Mutational analysis of an antibody Fv designed against a Rhodospirillaceae antibiotic biosynthesis monooxygenase

The starting design is an antibody Fv modelled against a largely helical face of this monooxygenase. Every structure and change in binding described here comes from computation, and none has been measured in the laboratory.

Target sequence: MFVAMNRFKVLADQAPAFEAIWRGREGRLGRQPGFLSFHLLRGPAAEGHVLYVSHACWRTEADFEAWAHSEAFAAAHRNGGQTRALLSEGPQFEGFTVVLTEGEDGSA

Starting design: VH: EVQLVESGGGLVQPGGSLRLSCAASGYTFTTRRMNWVRQAPGKGLEWVGWISLSDGKPTYAADFKRRFTFSLDTSKSTAYLQMNSLRAEDTAVYYCAKHEYLGWGGAMAIAVWGQGTLVTVSS VL: DIQLTQSPSSLSASVGDRVTITCSASQDILLYLNWYQQKPGKAPKVLIYFADELLSGVPSRFSGSGSGTDFTLTISSLQPEDFATYYCQQDRSYTLTFGQGTKVEIK

Predicted structure:
Amino acid sequence: MFVAMNRFKVLADQAPAFEAIWRGREGRLGRQPGFLSFHLLRGPAAEGHVLYVSHACWRTEADFEAWAHSEAFAAAHRNGGQTRALLSEGPQFEGFTVVLTEGEDGSA
Amino acid sequence: EVQLVESGGGLVQPGGSLRLSCAASGYTFTTRRMNWVRQAPGKGLEWVGWISLSDGKPTYAADFKRRFTFSLDTSKSTAYLQMNSLRAEDTAVYYCAKHEYLGWGGAMAIAVWGQGTLVTVSS
Amino acid sequence: DIQLTQSPSSLSASVGDRVTITCSASQDILLYLNWYQQKPGKAPKVLIYFADELLSGVPSRFSGSGSGTDFTLTISSLQPEDFATYYCQQDRSYTLTFGQGTKVEIK
Repeated sequence: MFVAMNRFKVLADQAPAFEAIWRGREGRLGRQPGFLSFHLLRGPAAEGHVLYVSHACWRTEADFEAWAHSEAFAAAHRNGGQTRALLSEGPQFEGFTVVLTEGEDGSA
Repeated sequence: EVQLVESGGGLVQPGGSLRLSCAASGYTFTTRRMNWVRQAPGKGLEWVGWISLSDGKPTYAADFKRRFTFSLDTSKSTAYLQMNSLRAEDTAVYYCAKHEYLGWGGAMAIAVWGQGTLVTVSS
Repeated sequence: DIQLTQSPSSLSASVGDRVTITCSASQDILLYLNWYQQKPGKAPKVLIYFADELLSGVPSRFSGSGSGTDFTLTISSLQPEDFATYYCQQDRSYTLTFGQGTKVEIK
């Protein structure tokens, strides 16, 4: 399992607008091969910004890479200019290979 | 930070073989792709191919598919380029260079480059 | 393979000039185009990815634009450190290709 995260430093007065853009976005990752789940996370407020993280789980890294090379990914980026204006700096990407999983019933 | 160091370049005769090494240091020999890119003296960049660092599956540019082989030794954080049946036109600086996910959902580029190793194919 | 053609192949310019380099793809590559700078004796470095995204630390005088088959790198006010060779590179297919390069020289 591979987890893709983008960290966004959202200007403190722009947090509602940022969330509105994500709530209003077209196209769901649910149709992408190997997609498992997505969350937009609101983190702590800091000096001048609120941290947000997009958190997406994929069955394999290869599935994520196929998404990142897709027309759907490119189309999502074409509309990203509204999001860019709400950030103090460009987002930072972090990718993780899952090495341990535990579910609600204690199963791995 | 990730650093890449190529080695194994040198002088070889036409028809000969040579193995280049790309030693990675720092974090990240587990994901993305390691590219091989070459540059003949005074010429542009030419993509040779890549190897996936997660599963070891190679992809070659068409001109190199039969003569060049990529491999990994994950225990040494090292990628290899085996070159066979070398020709004079294979004379170039050979770079290893790491594909990275960048911002905006993981768009990619070849962001980390070694300094290159010179291969000279001549009698 | 997707062929990339840069124009011009070389140019001479003065400090302060606006410089425009184009890259044309033989097929639609959407936004999957990167720009690299290479100085003599050194490895390339990426300036712009995904057509128009500047890497952190790249001066704002560099910009990228375009989509589909036609792309542009612009240097709004050329500086002494910008004299280099510039390459476009496509990442749309799993067989990557580079443009032939554009050498920017002092005049």

Numbering is sequential along each chain. Binder residues are marked VH or VL, and unmarked residues belong to the target. CDR-H3 reaches the target's strands, with VH Tyr101 against Phe2, Phe64 and Phe93 and the backbone of VH Trp104 and VH Gly105 hydrogen-bonded to Asn6. VH Arg33 forms a salt bridge with Glu65, while the VL loops lie along the stretch from Ala68 to Arg84. This is the first working design.

Trial 1. VH G103S+W104Y with VL Y32Q weakens predicted binding. VH Tyr104 rests on Asn6 and Phe8, without the tryptophan's reach to His77, Thr83 and Arg84. VL Gln32 keeps only His69 of the tyrosine's partners, and VH Ser103 contributes little. Shrinking two aromatic side chains probably leaves too much surface uncovered.

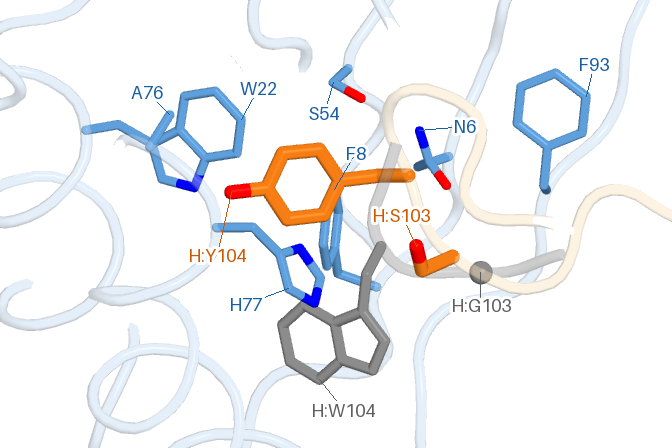
VH W104Y and G103S near target Asn6, Phe8 and His77, with old side chains gray, new ones orange and target residues blue. In every panel, a dashed line is a polar contact in that particular model; the text counts only contacts that most of the models share.

Trial 2. With VH S52R and VL Y32F, predicted affinity rises, and both mutations enter the working design. In CDR-H2, VH Arg52 replaces an unengaged serine, packing on Ala62 and pairing with the negatively charged Glu65. In CDR-L1, VL Phe32 gives up hydrogen bonds to the target backbone but spreads across Ala68, His69, Ser70, Phe73 and Ala74. Either change could account for the gain.

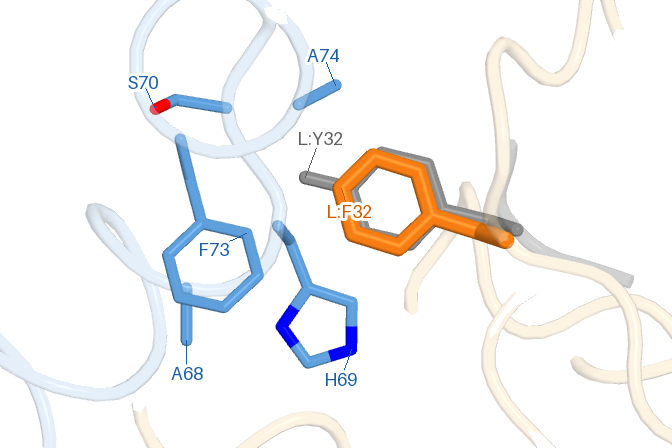
VL Y32F beside target Ala68, His69, Ser70, Phe73 and Ala74.

Trial 3. The variant VH S54H with VL L31K ranks worse. VH His54 loses the serine's hydrogen bond to Glu61, and nearby VH Arg52 loses its salt bridge. VL Lys31 only grazes His77 and Arg78, where a positive charge is unlikely to be welcome.

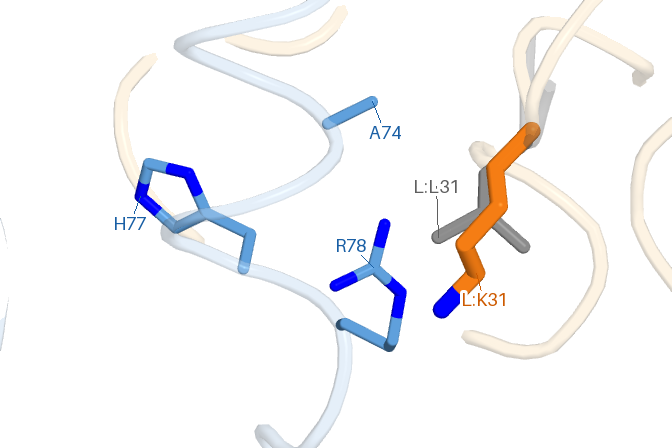
VL L31K near target Ala74, His77 and Arg78.

Trial 4. Combining VH S54T with VL F32K+E53D makes predicted binding far weaker. The complex cannot be placed reliably, so the new contacts are unknown. The original residues engaged Glu61, the Phe73 patch and Arg84, respectively; putting lysine against that largely nonpolar patch is one plausible cause.

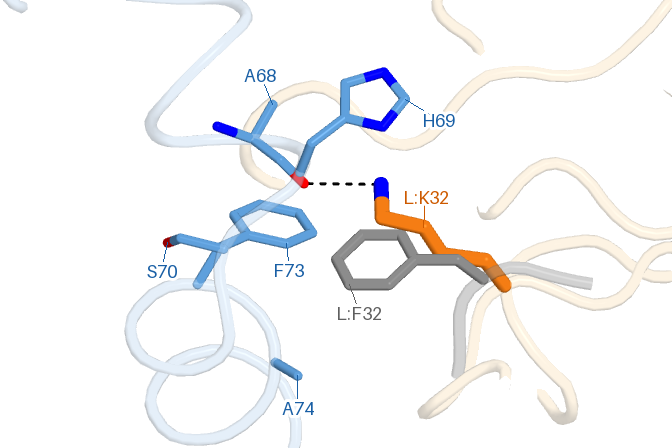
VL F32K with target Ala68, His69, Phe73 and Ala74.

Trial 5. Predicted affinity falls with VH R52K and VL F50G. VH Lys52 keeps the charge but scarcely reaches Glu65, suggesting that arginine's length and broad guanidinium group matter. Glycine at VL 50, in CDR-L2, removes a ring that covered Phe73 and His77. Several VH contacts with Glu61 also disappear.

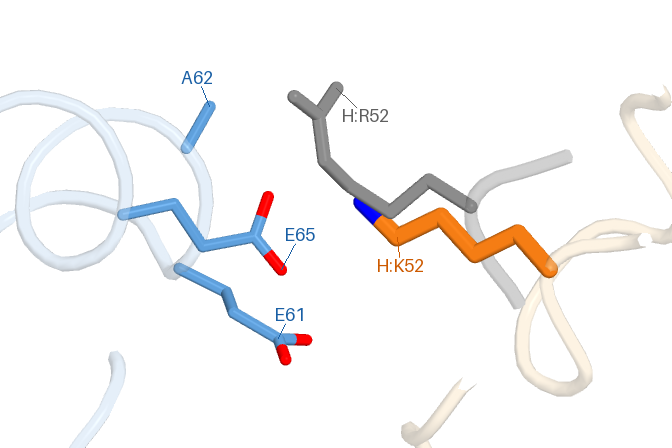
VH R52K near target Glu61, Ala62 and Glu65.

Trial 6. VH T31H with VL R92Y is predicted to bind more weakly. In CDR-H1, VH His31 retains Phe2 and Glu61 and adds a hydrogen bond to Thr97. However, VL Tyr92 in CDR-L3 loses the arginine's bond to the His69 backbone, and VH Gly103 releases Asn6. These losses may outweigh the addition.

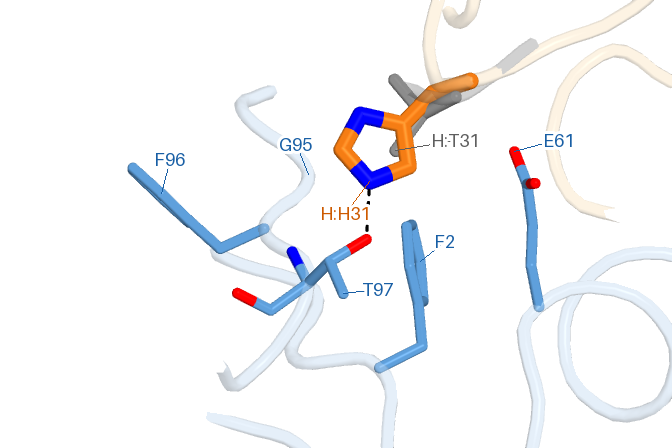
VH T31H beside target Phe2, Glu61 and Thr97.

Trial 7. For VH M108T with VL E53W, predicted binding is stronger, and both are carried forward. VH Thr108 exchanges methionine's packing on Glu65 and His69 for a hydrogen bond to His69. VL Trp53 gives up a salt bridge with Arg84 to lie across Gly80, Arg84 and Pro91, while VL Asp52 takes over the charge pairing. VH Trp104 also gains a bond to the His77 backbone. The pair seems to add coverage while keeping Arg84 partnered.

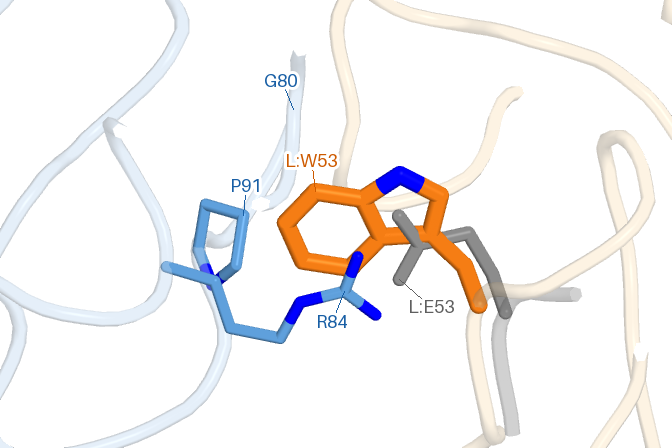
VL E53W against target Gly80, Arg84 and Pro91.

Trial 8. The combination of VH T31S+S54P and VL L30I ranks worse. VH Ser31 hydrogen-bonds to Glu61 where threonine packed, VH Pro54 loses a marginal contact there, and VL Ile30 meets Glu71 and Ala74 as leucine did. VH Arg32 swaps its backbone bond to Glu61 for a salt bridge. These exchanges offer no clear explanation.

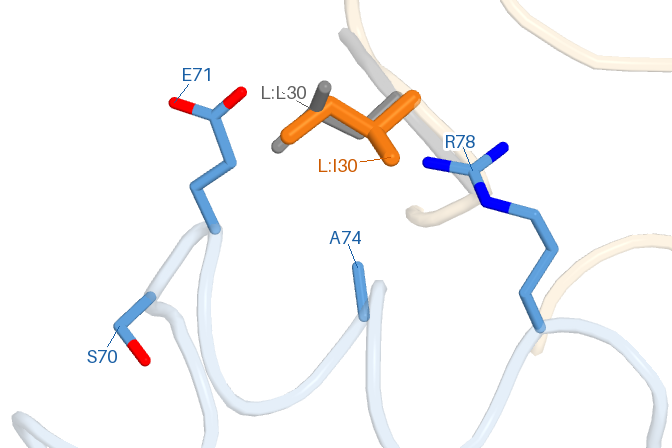
VL L30I near target Glu71 and Ala74.

Trial 9. VH T108Q with VL W53E lowers predicted affinity. The longer VH Gln108 loses the hydrogen bond to His69. VL Glu53 recovers its salt bridge with Arg84, but VL Asp52 loses its own, and the packing on Gly80 and Pro91 goes. This agrees with trial 7, although the two positions again change together.

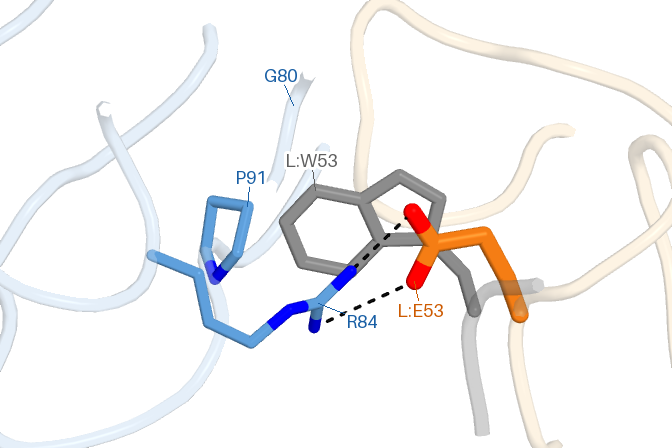
VL W53E with target Gly80, Arg84 and Pro91.

Trial 10. Predicted binding is much weaker with VH W104T+G105M. The tryptophan lay among Phe8, His77, Gly80 and Thr83, whereas threonine only brushes Asn6 and Pro91. VH Met105 keeps the backbone bond to Asn6 and reaches His77, but neighbouring CDR-H3 residues lose contacts with Asn6, His69 and Phe73, suggesting that the loop is displaced.

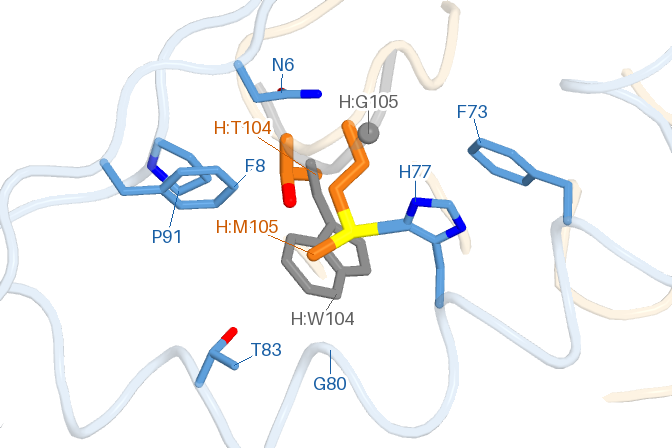
VH W104T and G105M among target Asn6, Phe8, His77 and Thr83.

Trial 11. VL L31Y+D52P ranks far worse. VL Tyr31 packs on Arg78 as leucine did. VL Pro52, lacking both a charge and an amide hydrogen, loses the salt bridge and backbone bond to Arg84. VH Trp104 also shifts from Phe8 and His77 toward Arg84 and Pro91, so the disturbance appears to spread beyond CDR-L2.

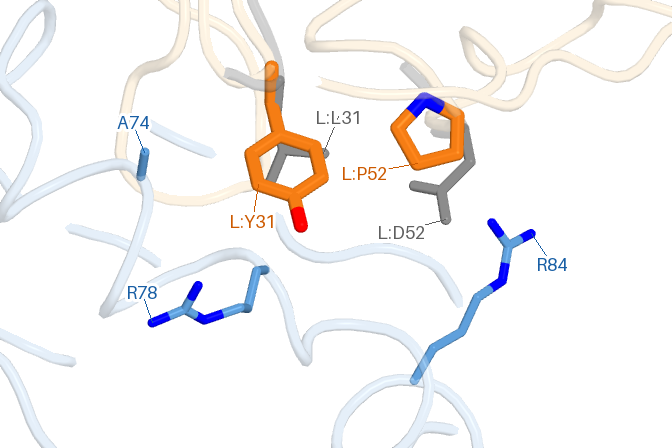
VL L31Y and D52P near target Arg78 and Arg84.

Trial 12. VH R32A+K57D+P58T is predicted to bind more tightly and becomes the working design. VH Ala32 preserves the bond to Glu61, which needs only the backbone. VH 57 and VH 58 have no lasting target contact before or after, and VH Tyr101 loses a hydrogen bond to Glu65. The contacts leave the gain unexplained, though an effect on loop shape is possible.

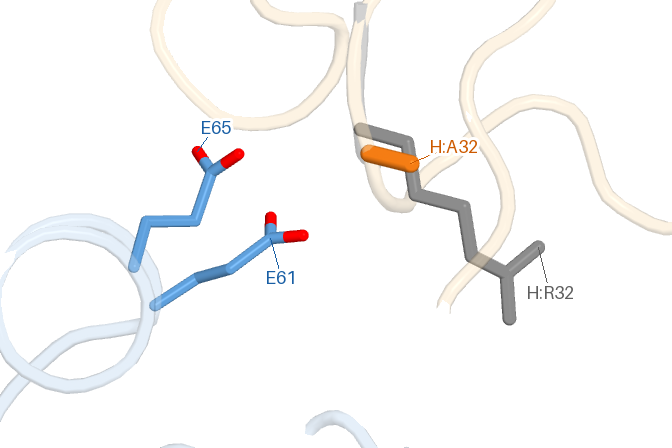
VH R32A near target Glu61 and Glu65.

Trial 13. With VH R33F+W104E+G106D, predicted affinity falls steeply. No dependable arrangement of the complex emerges. The mutations remove a positive partner of Glu65, replace the large CDR-H3 ring with an acid, and put another acid where glycine sat near Phe64 and Phe93. Burying unpaired charges would probably be costly.

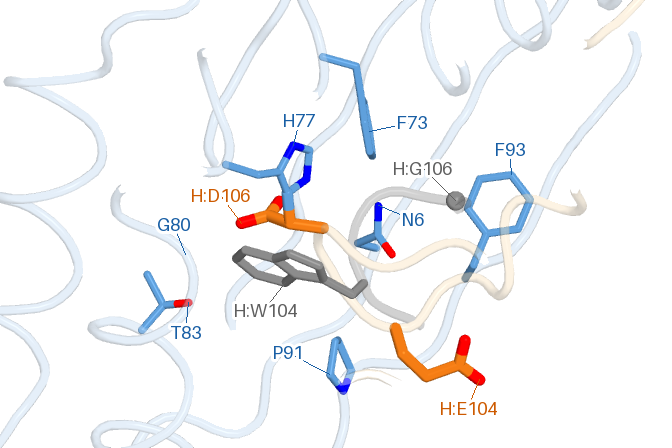
VH W104E and G106D near target Asn6, Phe73, His77 and Phe93.

Trial 14. VH G105W with VL F50Y is predicted to bind far more weakly. VH Trp105 reaches Trp22, Trp67, Phe73 and His77, yet VH Trp104 and VL Tyr50 both lose hold of His77, and VH Gly103 releases Asn6. As with methionine in trial 10, bulk at VH 105 seems to gain contacts at its neighbours' expense.

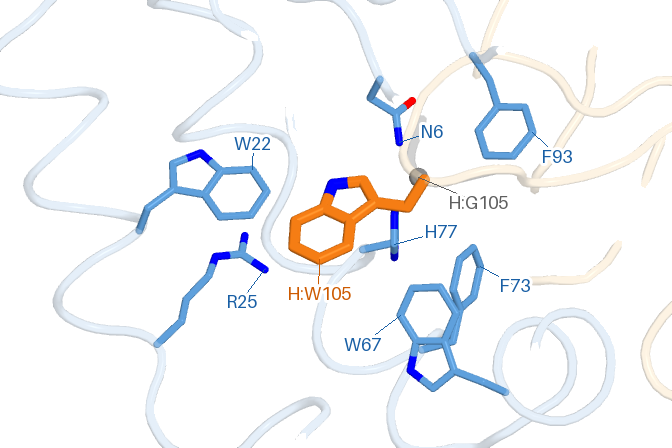
VH G105W among target Trp22, Trp67, Phe73 and His77.

Trial 15. VH T30V+Y101V brings a large fall in predicted affinity. VH 30 stays peripheral. VH Val101 still touches Phe64 and Phe93 but no longer reaches Phe2, Glu61 or Glu65, and VH Gly103 and VH Gly105 lose their bonds to Asn6. The tyrosine probably helps to seat the whole loop.

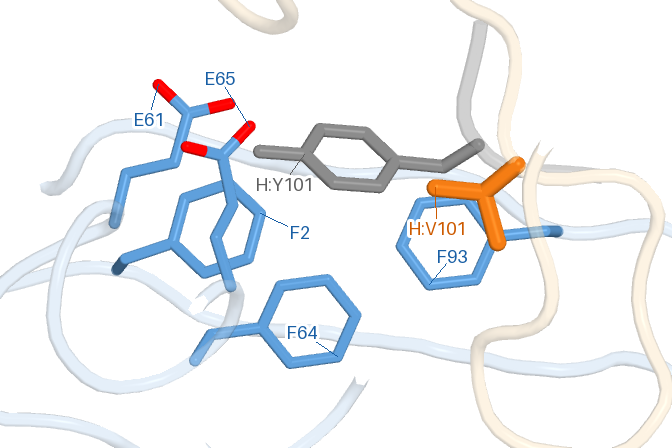
VH Y101V beside target Phe2, Glu61, Phe64 and Phe93.

Trial 16. Pairing VH Y101W with VL L31Y ranks much worse. VH Trp101 keeps most of the tyrosine's contacts, including a hydrogen bond to Glu61, but loses Phe2; VH Gly103 also releases Asn6. VL Tyr31 again simply rests on Arg78. These modest changes explain the drop only partly, and VL L31Y, shared with trial 11, may contribute.

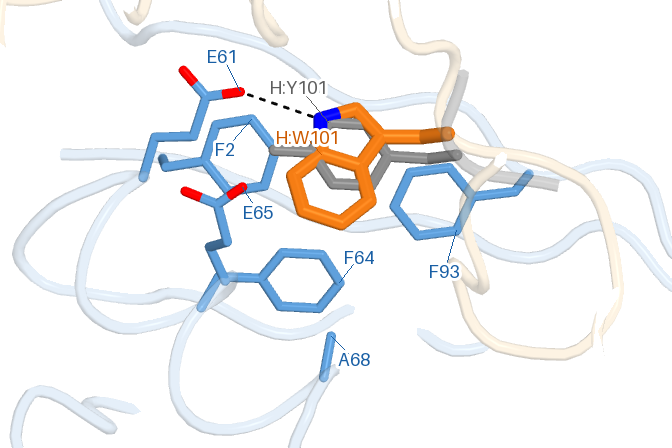
VH Y101W beside target Phe2, Glu61, Glu65 and Phe93.

Trial 17. VH D55F with VL F32E leaves predicted binding far weaker. VH Phe55 finds no partner where aspartate grazed Ala62. VL Glu32 hydrogen-bonds to His69 but abandons the rest of the patch, and VH Thr108 loses its own bond to His69. Together with the glutamine and lysine variants, this suggests that VL 32 needs a ring.

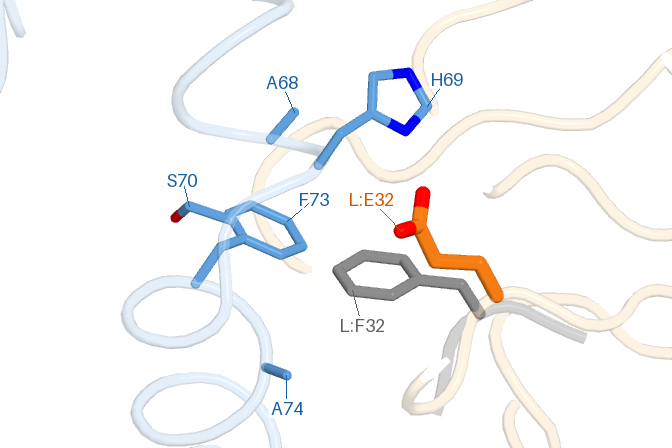
VL F32E with target Ala68, His69, Phe73 and Ala74.

The best design overall is that of trial 12, carrying VH R32A+S52R+K57D+P58T+M108T and VL Y32F+E53W. It ranks far better than the starting design, and its interface is predicted with confidence.

Final design: VH: EVQLVESGGGLVQPGGSLRLSCAASGYTFTTARMNWVRQAPGKGLEWVGWIRLSDGDTTYAADFKRRFTFSLDTSKSTAYLQMNSLRAEDTAVYYCAKHEYLGWGGATAIAVWGQGTLVTVSS VL: DIQLTQSPSSLSASVGDRVTITCSASQDILLFLNWYQQKPGKAPKVLIYFADWLLSGVPSRFSGSGSGTDFTLTISSLQPEDFATYYCQQDRSYTLTFGQGTKVEIK

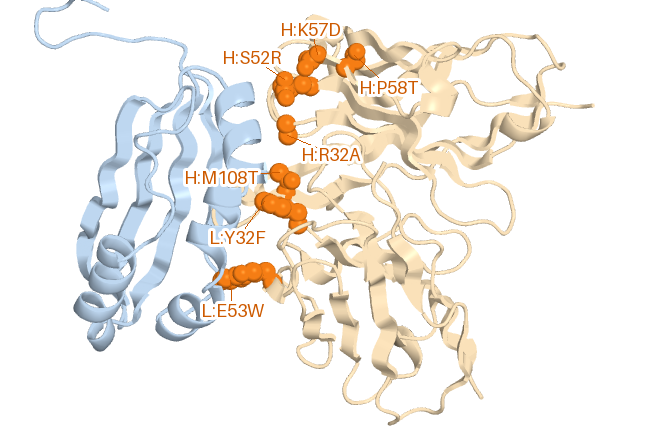
The final complex, with the target pale blue, the binder pale orange and the side chains that differ from the start as orange spheres.

Because every trial combines mutations, the preferences at single positions remain inferences. The predictions favor a CDR-H3 with tyrosine at VH 101, spanning Phe2, Phe64 and Phe93 and bonding to Glu61, and tryptophan at VH 104, between Phe8, His77 and Thr83. Glycines at VH 103 and VH 105 bring the backbone against Asn6. Around this core, they favor arginines at VH 33 and VH 52 for Glu65, and small hydroxyl-bearing residues at VH 54 and VH 108 for Glu61 and His69. Phenylalanines at VL 32 and VL 50 cover Phe73, VL Arg92 bonds to the His69 backbone, and VL Trp53, with aspartate kept beside it, suits the Arg84 edge. The changes to avoid are shrinking these aromatic residues, placing charge against the Phe73 patch, adding bulk at VH 105, and introducing proline at VL 52 or tyrosine at VL 31.